The target is a glycosyltransferase from Actinomycetes.

Target sequence: MRQELPLVLASLSTTDFPGQQQTLQNILDAAAEMPIRLVLTTGPAVDPAALNPPPNAEVHQYIPHRDVLPRCSAVVGHGGHSTTVQALAHGLPMIIIPMHPLLDQPMVGKAVAASGVGVVLPKNASPEKISTTLARILEDSTYAAAAGVIAERLADGRGTARAADAILDRIR

Starting minibinder sequence: SIKLKKLKKAQKDVKKEKNEEERAYKQVGVEFLIQADEEGIGYDKVIKEHISDEKKRKLAKKIVEDIIDKYGIEDLKEQQ

This is the structural model for those sequences.
């Protein structure tokens, strides 16, 4: 049976934070050296034409996450509540790259790491560090297993917003 | 709108801020005000959507209010 390459979604903030374009490019550069397919969304603040994607990556300004997430093996996000909850609801392990310390992004990243669902990287993480971390998340089944437990809790609960609040409350 | 033009000017001015940390904090404040204007909601609601920590909420509120005062954007306060 032929194996398809793992699909990864990378989606950062809709707000134009310092360094966001460079972080997006570092994620693209990391994917270039990996046996994966990458779908990366820029949001409204970063022009897709400003990025240089490798052959195994697609860059879009916007894609409905519901069209991509069911096919993904991992998500690279910035720690926003909506993206994090959506990924967890699909049982997906995550890399969290917080883009601003004033926002909840670092705290969400800590919650993801403490739950065993993913890893936090700084926004200046090199392409090599991103690729090594992503490879570990894809290869070590404990991340996906932890994410699956959370997805089952979300399916049993009354909605994804409640689960996100519960996760964040545990870290406090 | 006149409010949006003032917010876009604030956004441009923040990009000129040489202190990287101050620029990043002010940028969040401007973006919160833009979101509040676009969605027709008070900036306190926008702050609560993005920030859970009470100390950070107070800092964000201070930043937003300083921008409002500097650029004369009084209408956004009344939506709270």
């Amino acid at each position: 049976m032929r194996q398809e390459l793992p699909l990864v979604l990378a989606s950062l903030s809709t707000t134009d934070f310092p360094g966001q374009q460079q972080t997006l490019q570092n994620i693209l550069d990391a994917a270039a050296e990996m046996p994966i397919r990458l779908v990366l969304t820029t949001g409204p603040a970063v022009d897709p034409a400003a990025l240089n994607p490798p052959p195994n990556a697609e860059v879009h300004q916007y894609i409905p996450h519901r069209d991509v997430l069911p096919r993904c093996s991992a998500v690279v996000g910035h720690g926003g509540h909506s993206t994090t909850v959506q990924a967890l609801a699909h049982g997906l392990p995550m890399i969290i790259i917080p883009m601003h310390p004033l926002l909840d992004q670092p705290m969400v990243g800590k919650a993801v790491a403490a739950s065993g669902v993913g890893v936090v990287l700084p926004k200046n993480a090199s392409p090599e560090k991103i690729s090594t971390t992503l490879a570990r998340i894809l290869e070590d089944s404990t991340y996906a297993a932890a994410a699956g437990v959370i997805a089952e809790r979300l399916a049993d609960g009354r909605g994804t917003a409640r689960a996100a609040d519960a996760i964040l409350d545990r870290i406090r | 709108s006149i409010k949006l033009k003032k917010l876009k000017k604030a956004q441009k001015d923040v990009k000129k801020e040489k202190n990287e940390e101050e620029r990043a904090y002010k940028q969040v404040g401007v973006e919160f005000l833009i979101q509040a204007d676009e969605e027709g909601i008070g900036y306190d609601k926008v702050i609560k959507e993005h920030i859970s920590d009470e100390k950070k909420r107070k800092l964000a509120k201070k930043i937003v209010e300083d921008i409002i005062d500097k650029y004369g954007i009084e209408d956004l306060k009344e939506q709270q």

All structures described here are modelled, and the changes in binding estimated from them have not been tested by experiment.

## Variant 1

Mutating Glu31 to Asp and Ile34 to Arg, in the binder's second helix, greatly increases predicted affinity. The starting design has no reliable placement on the target, whereas Asp31 now rests against target Thr15 and hydrogen-bonds to it. Arg34 makes no lasting contact, but the two effects cannot be separated. This variant becomes the working design.

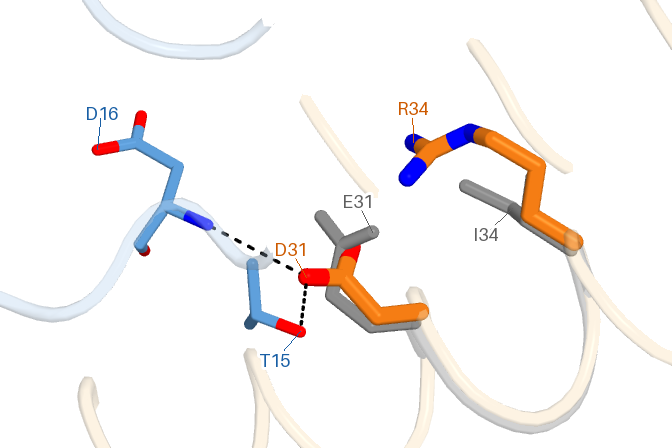
Glu31 to Asp and Ile34 to Arg, with old side chains in gray, new ones in orange, and target Thr15 and Asp16 in blue. Only one of the repeated predictions is pictured each time, with dashes for its possible hydrogen bonds; the text counts only contacts that most of the models share.

## Variant 2

With Gln27 to Gly and Asp31 to Glu, both in helix 2, predicted binding is reduced. Position 27 loses its packing against target Asp16, and Glu31 only grazes target Thr15. Since the charge is conserved, the lost hydrogen bond may depend on side-chain length.

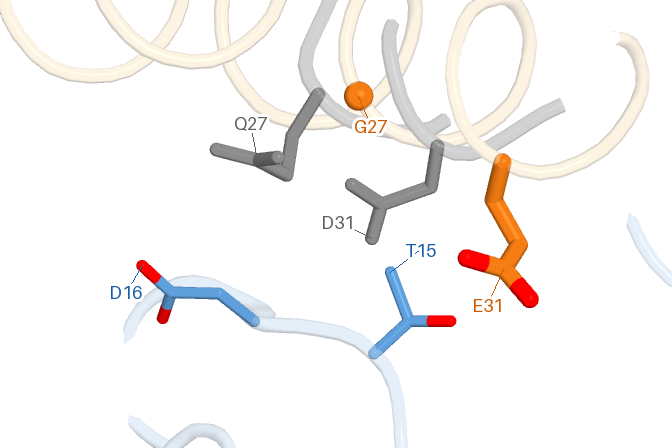
Asp31 to Glu and Gln27 to Gly, with target Thr15 and Asp16.

## Variant 3

Combining Gln27 to Glu, Asp31 to Asn and, in helix 4, Lys56 to Arg underperforms in silico. Glu27 shifts from target Asp16 to Pro18, and Asn31 bonds to the Asp16 backbone instead of Thr15. Arg56 trades a bond to the target's Pro101 backbone for bonds to the Leu102 and Leu103 backbone and a salt bridge with Asp104. Binder Ala24 leaves target His100. The new interactions apparently do not repay those displaced.

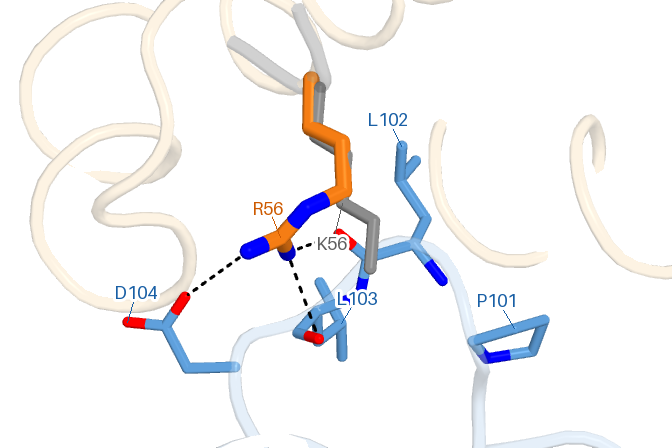
Lys56 to Arg, with target Pro101 through Asp104.

## Variant 4

Lys56 to Val alone makes predicted binding much weaker, and the binder no longer docks convincingly. Lysine lays its hydrocarbon stem against target Leu102 while hydrogen-bonding to the Pro101 backbone. Short, nonpolar valine presumably cannot fill both roles.

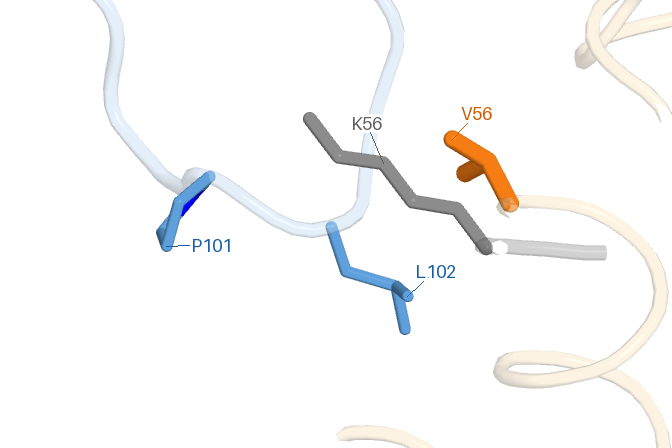
Lys56 to Val, overlaid on the working design's pose, with target Pro101 and Leu102.

## Variant 5

Predicted affinity decreases sharply when Ile51, in a binder loop, is mutated to Tyr. Isoleucine nestles against target Leu102 and Leu103, while the variant finds no dependable orientation. A larger ring with a polar tip may fit this aliphatic patch poorly.

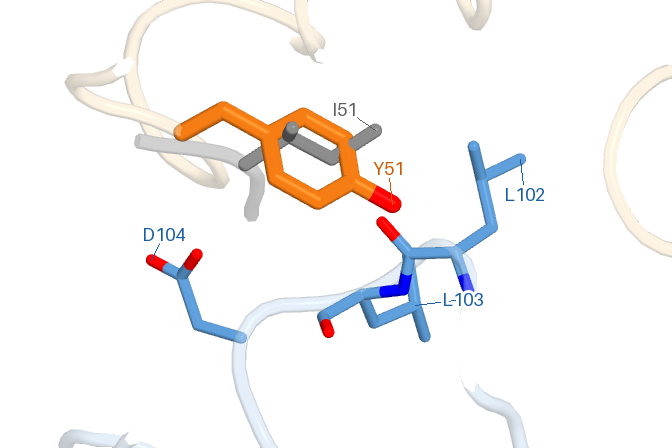
Ile51 to Tyr, overlaid on the working design's pose, with target Leu102, Leu103 and Asp104.

## Variant 6

A design carrying Gln27 to Leu, Asp31 to Glu and the loop mutation Ile73 to Phe is expected to be a weaker binder. Leu27 only brushes target Thr15 and Asp16, and position 73 remains unengaged. Binder Ala24 and Val28 lose their packing against target His100 and Leu102, respectively. Glu31 again misses the Thr15 hydrogen bond, consistent with a preference for the shorter aspartate.

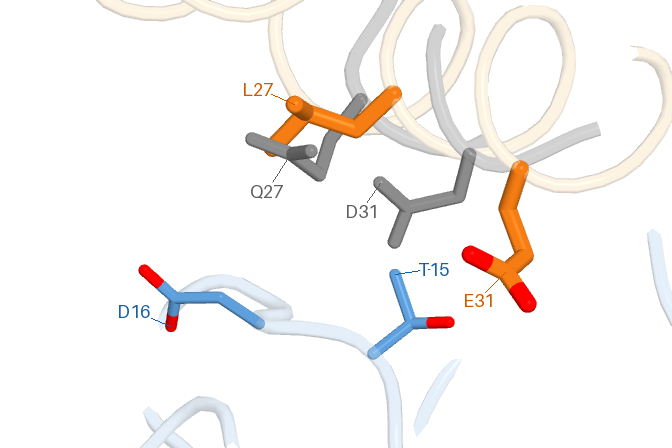
Gln27 to Leu and Asp31 to Glu, with target Thr15 and Asp16.

## Variant 7

Asp53 to Glu in a loop, with Ala60 to Gly and Ile63 to Val in helix 4, greatly reduces predicted binding. Beforehand, Ala60 sits against target Leu102, Ile63 skims it, and Asp53 lightly touches target Asp104; afterwards, no credible complex emerges. Glycine removes a contacting methyl group and may loosen the helix, although its share of the loss is unknown.

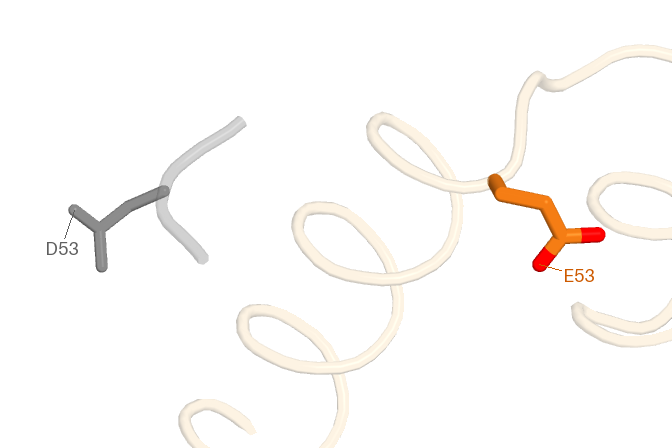
Asp53 to Glu, overlaid on the working design's pose, with no target residue near enough to draw.

## Variant 8

Gln27 to Ala, in helix 2, improves predicted binding. The contacts do not explain why: packing against target Asp16 dwindles to glancing contact with Thr15 and Asp16, and binder Val28 leaves target His100. Alanine's high helix propensity may contribute. The mutation joins the working design.

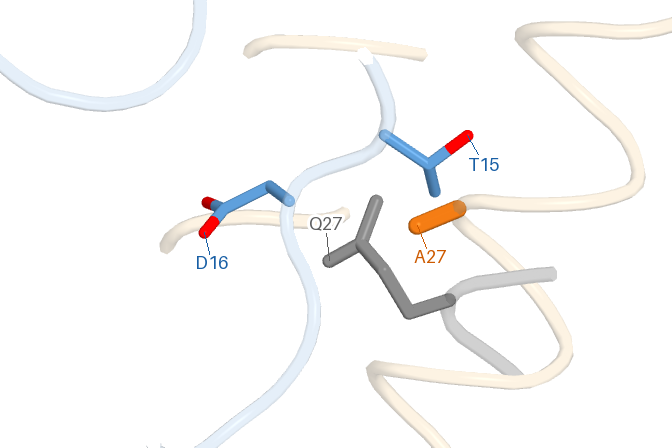
Gln27 to Ala, with target Thr15 and Asp16.

## Variant 9

Predicted affinity increases with Glu49 to Phe in helix 3 and Arg57 to Gln in helix 4. Where glutamate hardly reaches target His81 and Arg162, phenylalanine lies against both and against Ala161, with its backbone hydrogen-bonded to Arg162. Binder Ser52 also gains contact with target Met107. Position 57 has no persistent partner either way, so the ring's broad packing surface is the likelier, though unisolated, cause. Both mutations are kept.

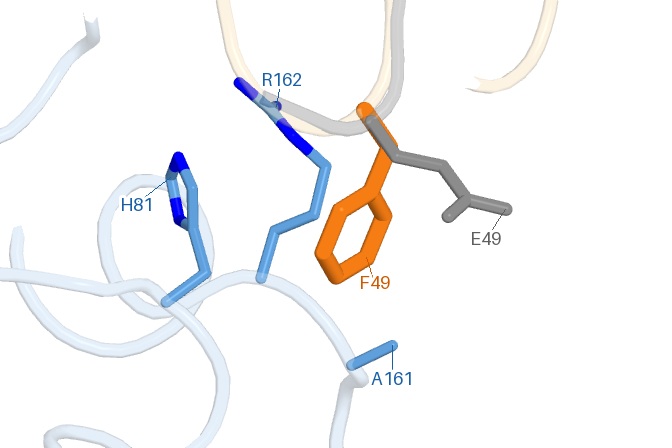
Glu49 to Phe, with target His81, Ala161 and Arg162.

## Variant 10

The loop mutation Ser52 to Gln weakens predicted binding. Glutamine keeps the backbone bond to target Asp104 and the contact with Met107, but loses serine's side-chain hydrogen bonds to Asp104 and Arg162. Binder Phe49 also loses its bond to Arg162. A small hydroxyl seems better suited to bridging these charged residues.

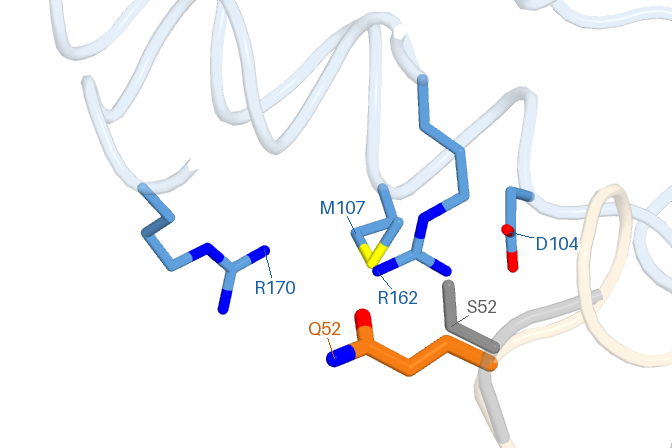
Ser52 to Gln, with target Asp104, Met107 and Arg162.

## Variant 11

Lys3 to Leu, in helix 1, underperforms the working design in silico. Neither side chain consistently meets the target, so the interface offers no explanation.

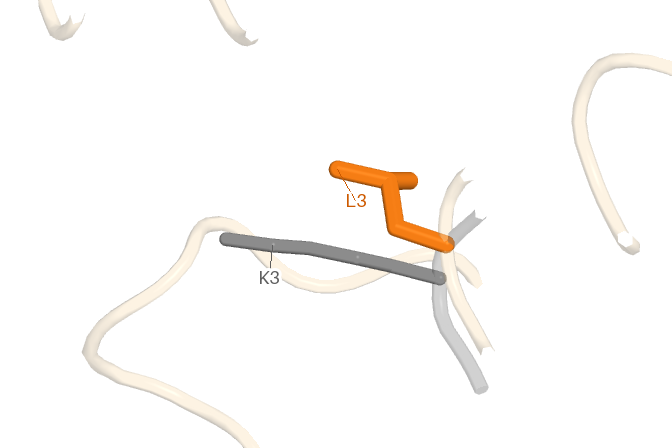
Lys3 to Leu, with no target residue near enough to draw.

## Variant 12

Together, Asp31 to Thr, Phe49 to Leu and Leu59 to Met, in helices 2, 3 and 4, cause a large decrease in predicted affinity. The binder's placement becomes uncertain. The original residues engage separate target patches, at Thr15, around Arg162 and at Leu102, so disruption of any or all could be responsible.

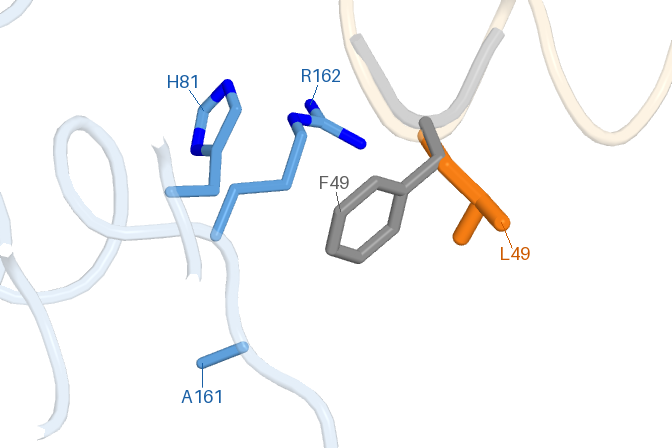
Phe49 to Leu, with target His81, Ala161 and Arg162.

## Variant 13

With Lys56 to Arg on its own, predicted binding is weaker. Arginine preserves the charge, the bond to the target's Pro101 backbone and the packing against Leu102. The contacts therefore leave the preference for lysine unexplained.

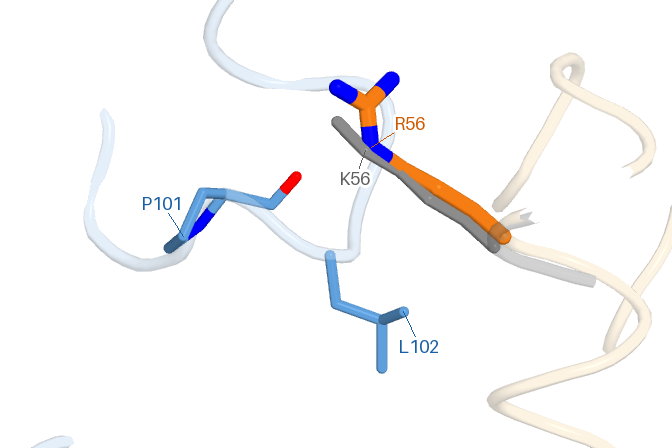
Lys56 to Arg, with target Pro101 and Leu102.

## Variant 14

Ala24 to Asn, in helix 2, is expected to give a much weaker binder. Asparagine retains contact with target Pro18 and adds packing and a backbone hydrogen bond to His100. Binder Val28 also regains His100, while Ser52 parts from target Met107. These changes do not readily account for so large a loss.

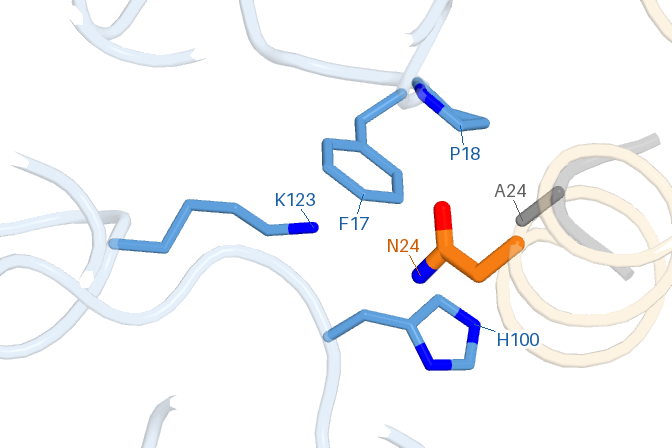
Ala24 to Asn, with target Phe17, Pro18 and His100.

## Variant 15

Predicted binding is greatly reduced by Glu21 to Met in helix 2, His50 to Gln in helix 3 and Ser52 to Asp in the following loop. No well-defined complex remains. In the working design, Glu21 has no regular partner, His50 bonds backbone to backbone with target Asp104, and Ser52 bridges target Asp104 and Arg162. A carboxylate at position 52 could repel Asp104, though that mutation is not tested alone.

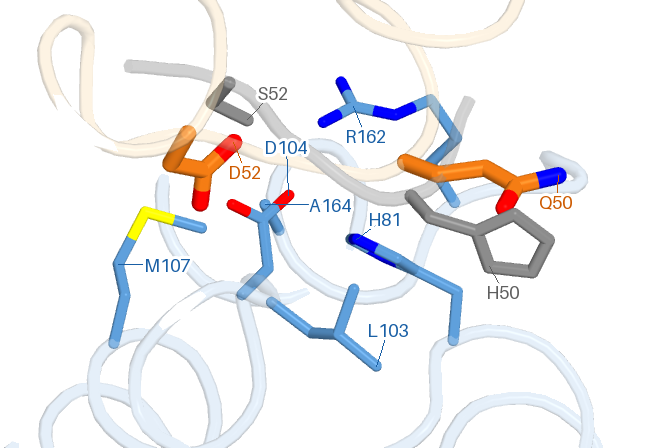
His50 to Gln and Ser52 to Asp, overlaid on the working design's pose, with target residues including Asp104, Met107 and Arg162.

## Variant 16

A variant with Lys15 to Arg, Val28 to Ile and Leu59 to Ile, in helices 1, 2 and 4, outperforms the working design in silico. Arg15 turns a marginal contact with target Asp16 into a salt bridge. Ile28, one carbon larger than valine, adds target His100 and Leu103 to its contacts with Phe17 and Leu102, and Ile59 stays against Leu102. Binder Ala27 settles against target Asp16, while Ser52 loses target Met107. Charge pairing and fuller hydrophobic packing may both help, and all three mutations are carried forward.

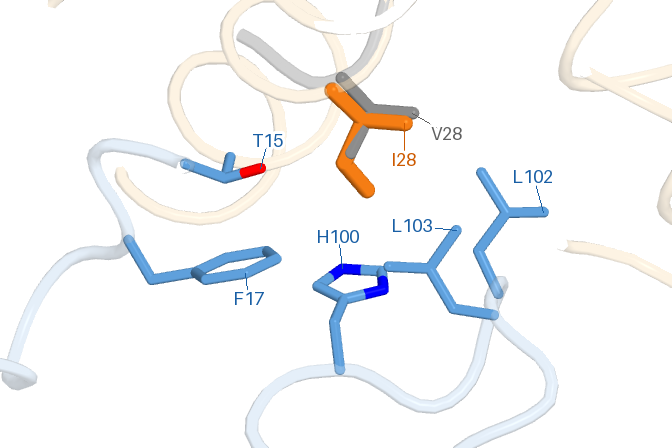
Val28 to Ile, with target Phe17, His100, Leu102 and Leu103.

## Variant 17

Pairing Ala24 to Asn with Lys26 to Asp, both in helix 2, sharply decreases predicted affinity. Asn24 again adds packing and a backbone bond to target His100, and position 26 stays out of steady contact. Elsewhere, binder Ala27 and Phe49 separate from target Asp16 and His81, respectively, and Asp31 loses a hydrogen bond to target Thr14. Such scattered losses suggest a shift in how the binder sits.

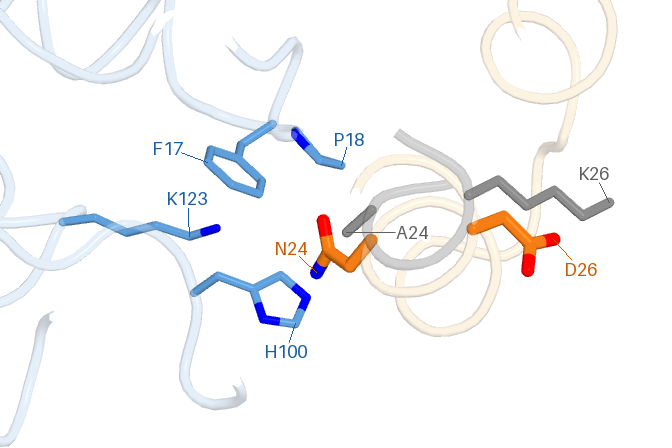
Ala24 to Asn and Lys26 to Asp, with target Phe17, Pro18 and His100.

## Variant 18

When Lys3 to Leu, Ala24 to Asn and Ile73 to Leu are combined, predicted binding is stronger. Asn24 keeps target Pro18 and adds His100, this time without the backbone bond. Binder Arg15 gains a hydrogen bond to the target's Ala45 backbone, while Glu20 and Ala27 lose packing against target Pro18 and Asp16, respectively. Positions 3 and 73 remain unengaged. Because the first two mutations each underperform alone in an earlier working design, their effects appear to depend on the surrounding sequence, in a way the contacts do not resolve. All three are retained.

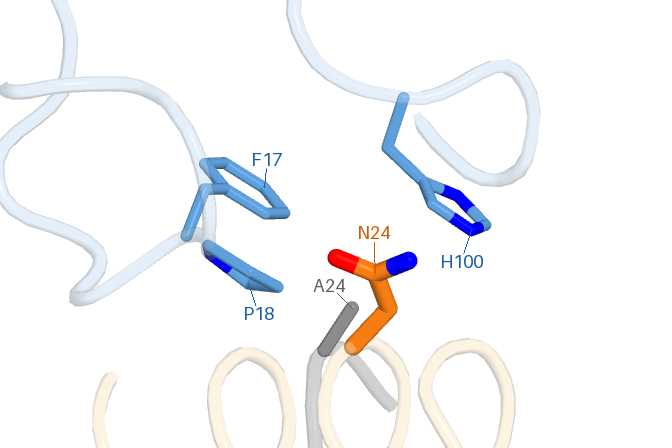
Ala24 to Asn, with target Phe17, Pro18 and His100.

## The final design

Variant 18 is the best design overall, with a confidently modelled interface and far stronger predicted binding than the starting design.

Final sequence: SILLKKLKKAQKDVRKEKNEEERNYKAIGVDFLRQADEEGIGYDKVIKFHISDEKKQKIAKKIVEDIIDKYGLEDLKEQQ

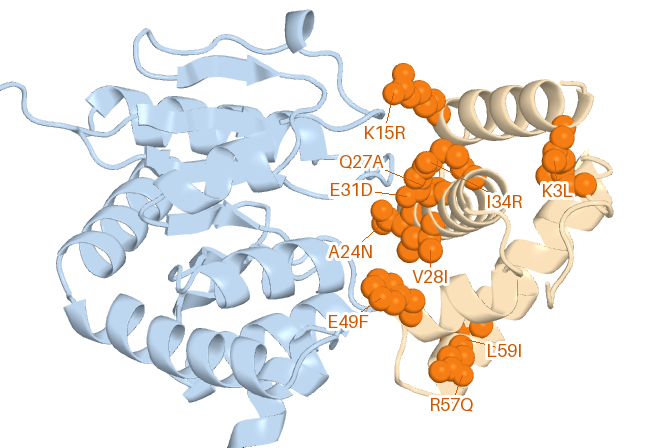
The final complex, with the target in pale blue, the binder in pale orange and side chains that differ from the start as orange spheres.

## What the predictions favor

The predictions favor a binder that surrounds target Leu102 and Leu103 with hydrophobic side chains: isoleucines at binder positions 28, 51 and 59, supported by Tyr25 and Phe32. Lysine is preferred at position 56, where it combines packing with a hydrogen bond to the target's Pro101 backbone.

Around this patch, the favored polar groups have a particular reach. Binder Asp31 bonds to target Thr14 and Thr15, Arg15 pairs with target Asp16, and the small Ser52 bridges target Asp104 and Arg162. The backbone of binder residues 48 to 50 also bonds to that pair, while an aromatic ring at position 49 covers target His81, Ala161 and Arg162. At position 27, alanine is preferred to glutamine.

The predictions argue against tyrosine at binder position 51, glutamine at 52, and valine or arginine at 56. Replacing Asp31, or introducing aspartate at 52 or glycine at 60, also looks unfavorable, although that evidence comes only from combined mutations. Asparagine at 24 and leucine at 3 are favored only within the final combination, and added contacts alone do not guarantee stronger predicted binding.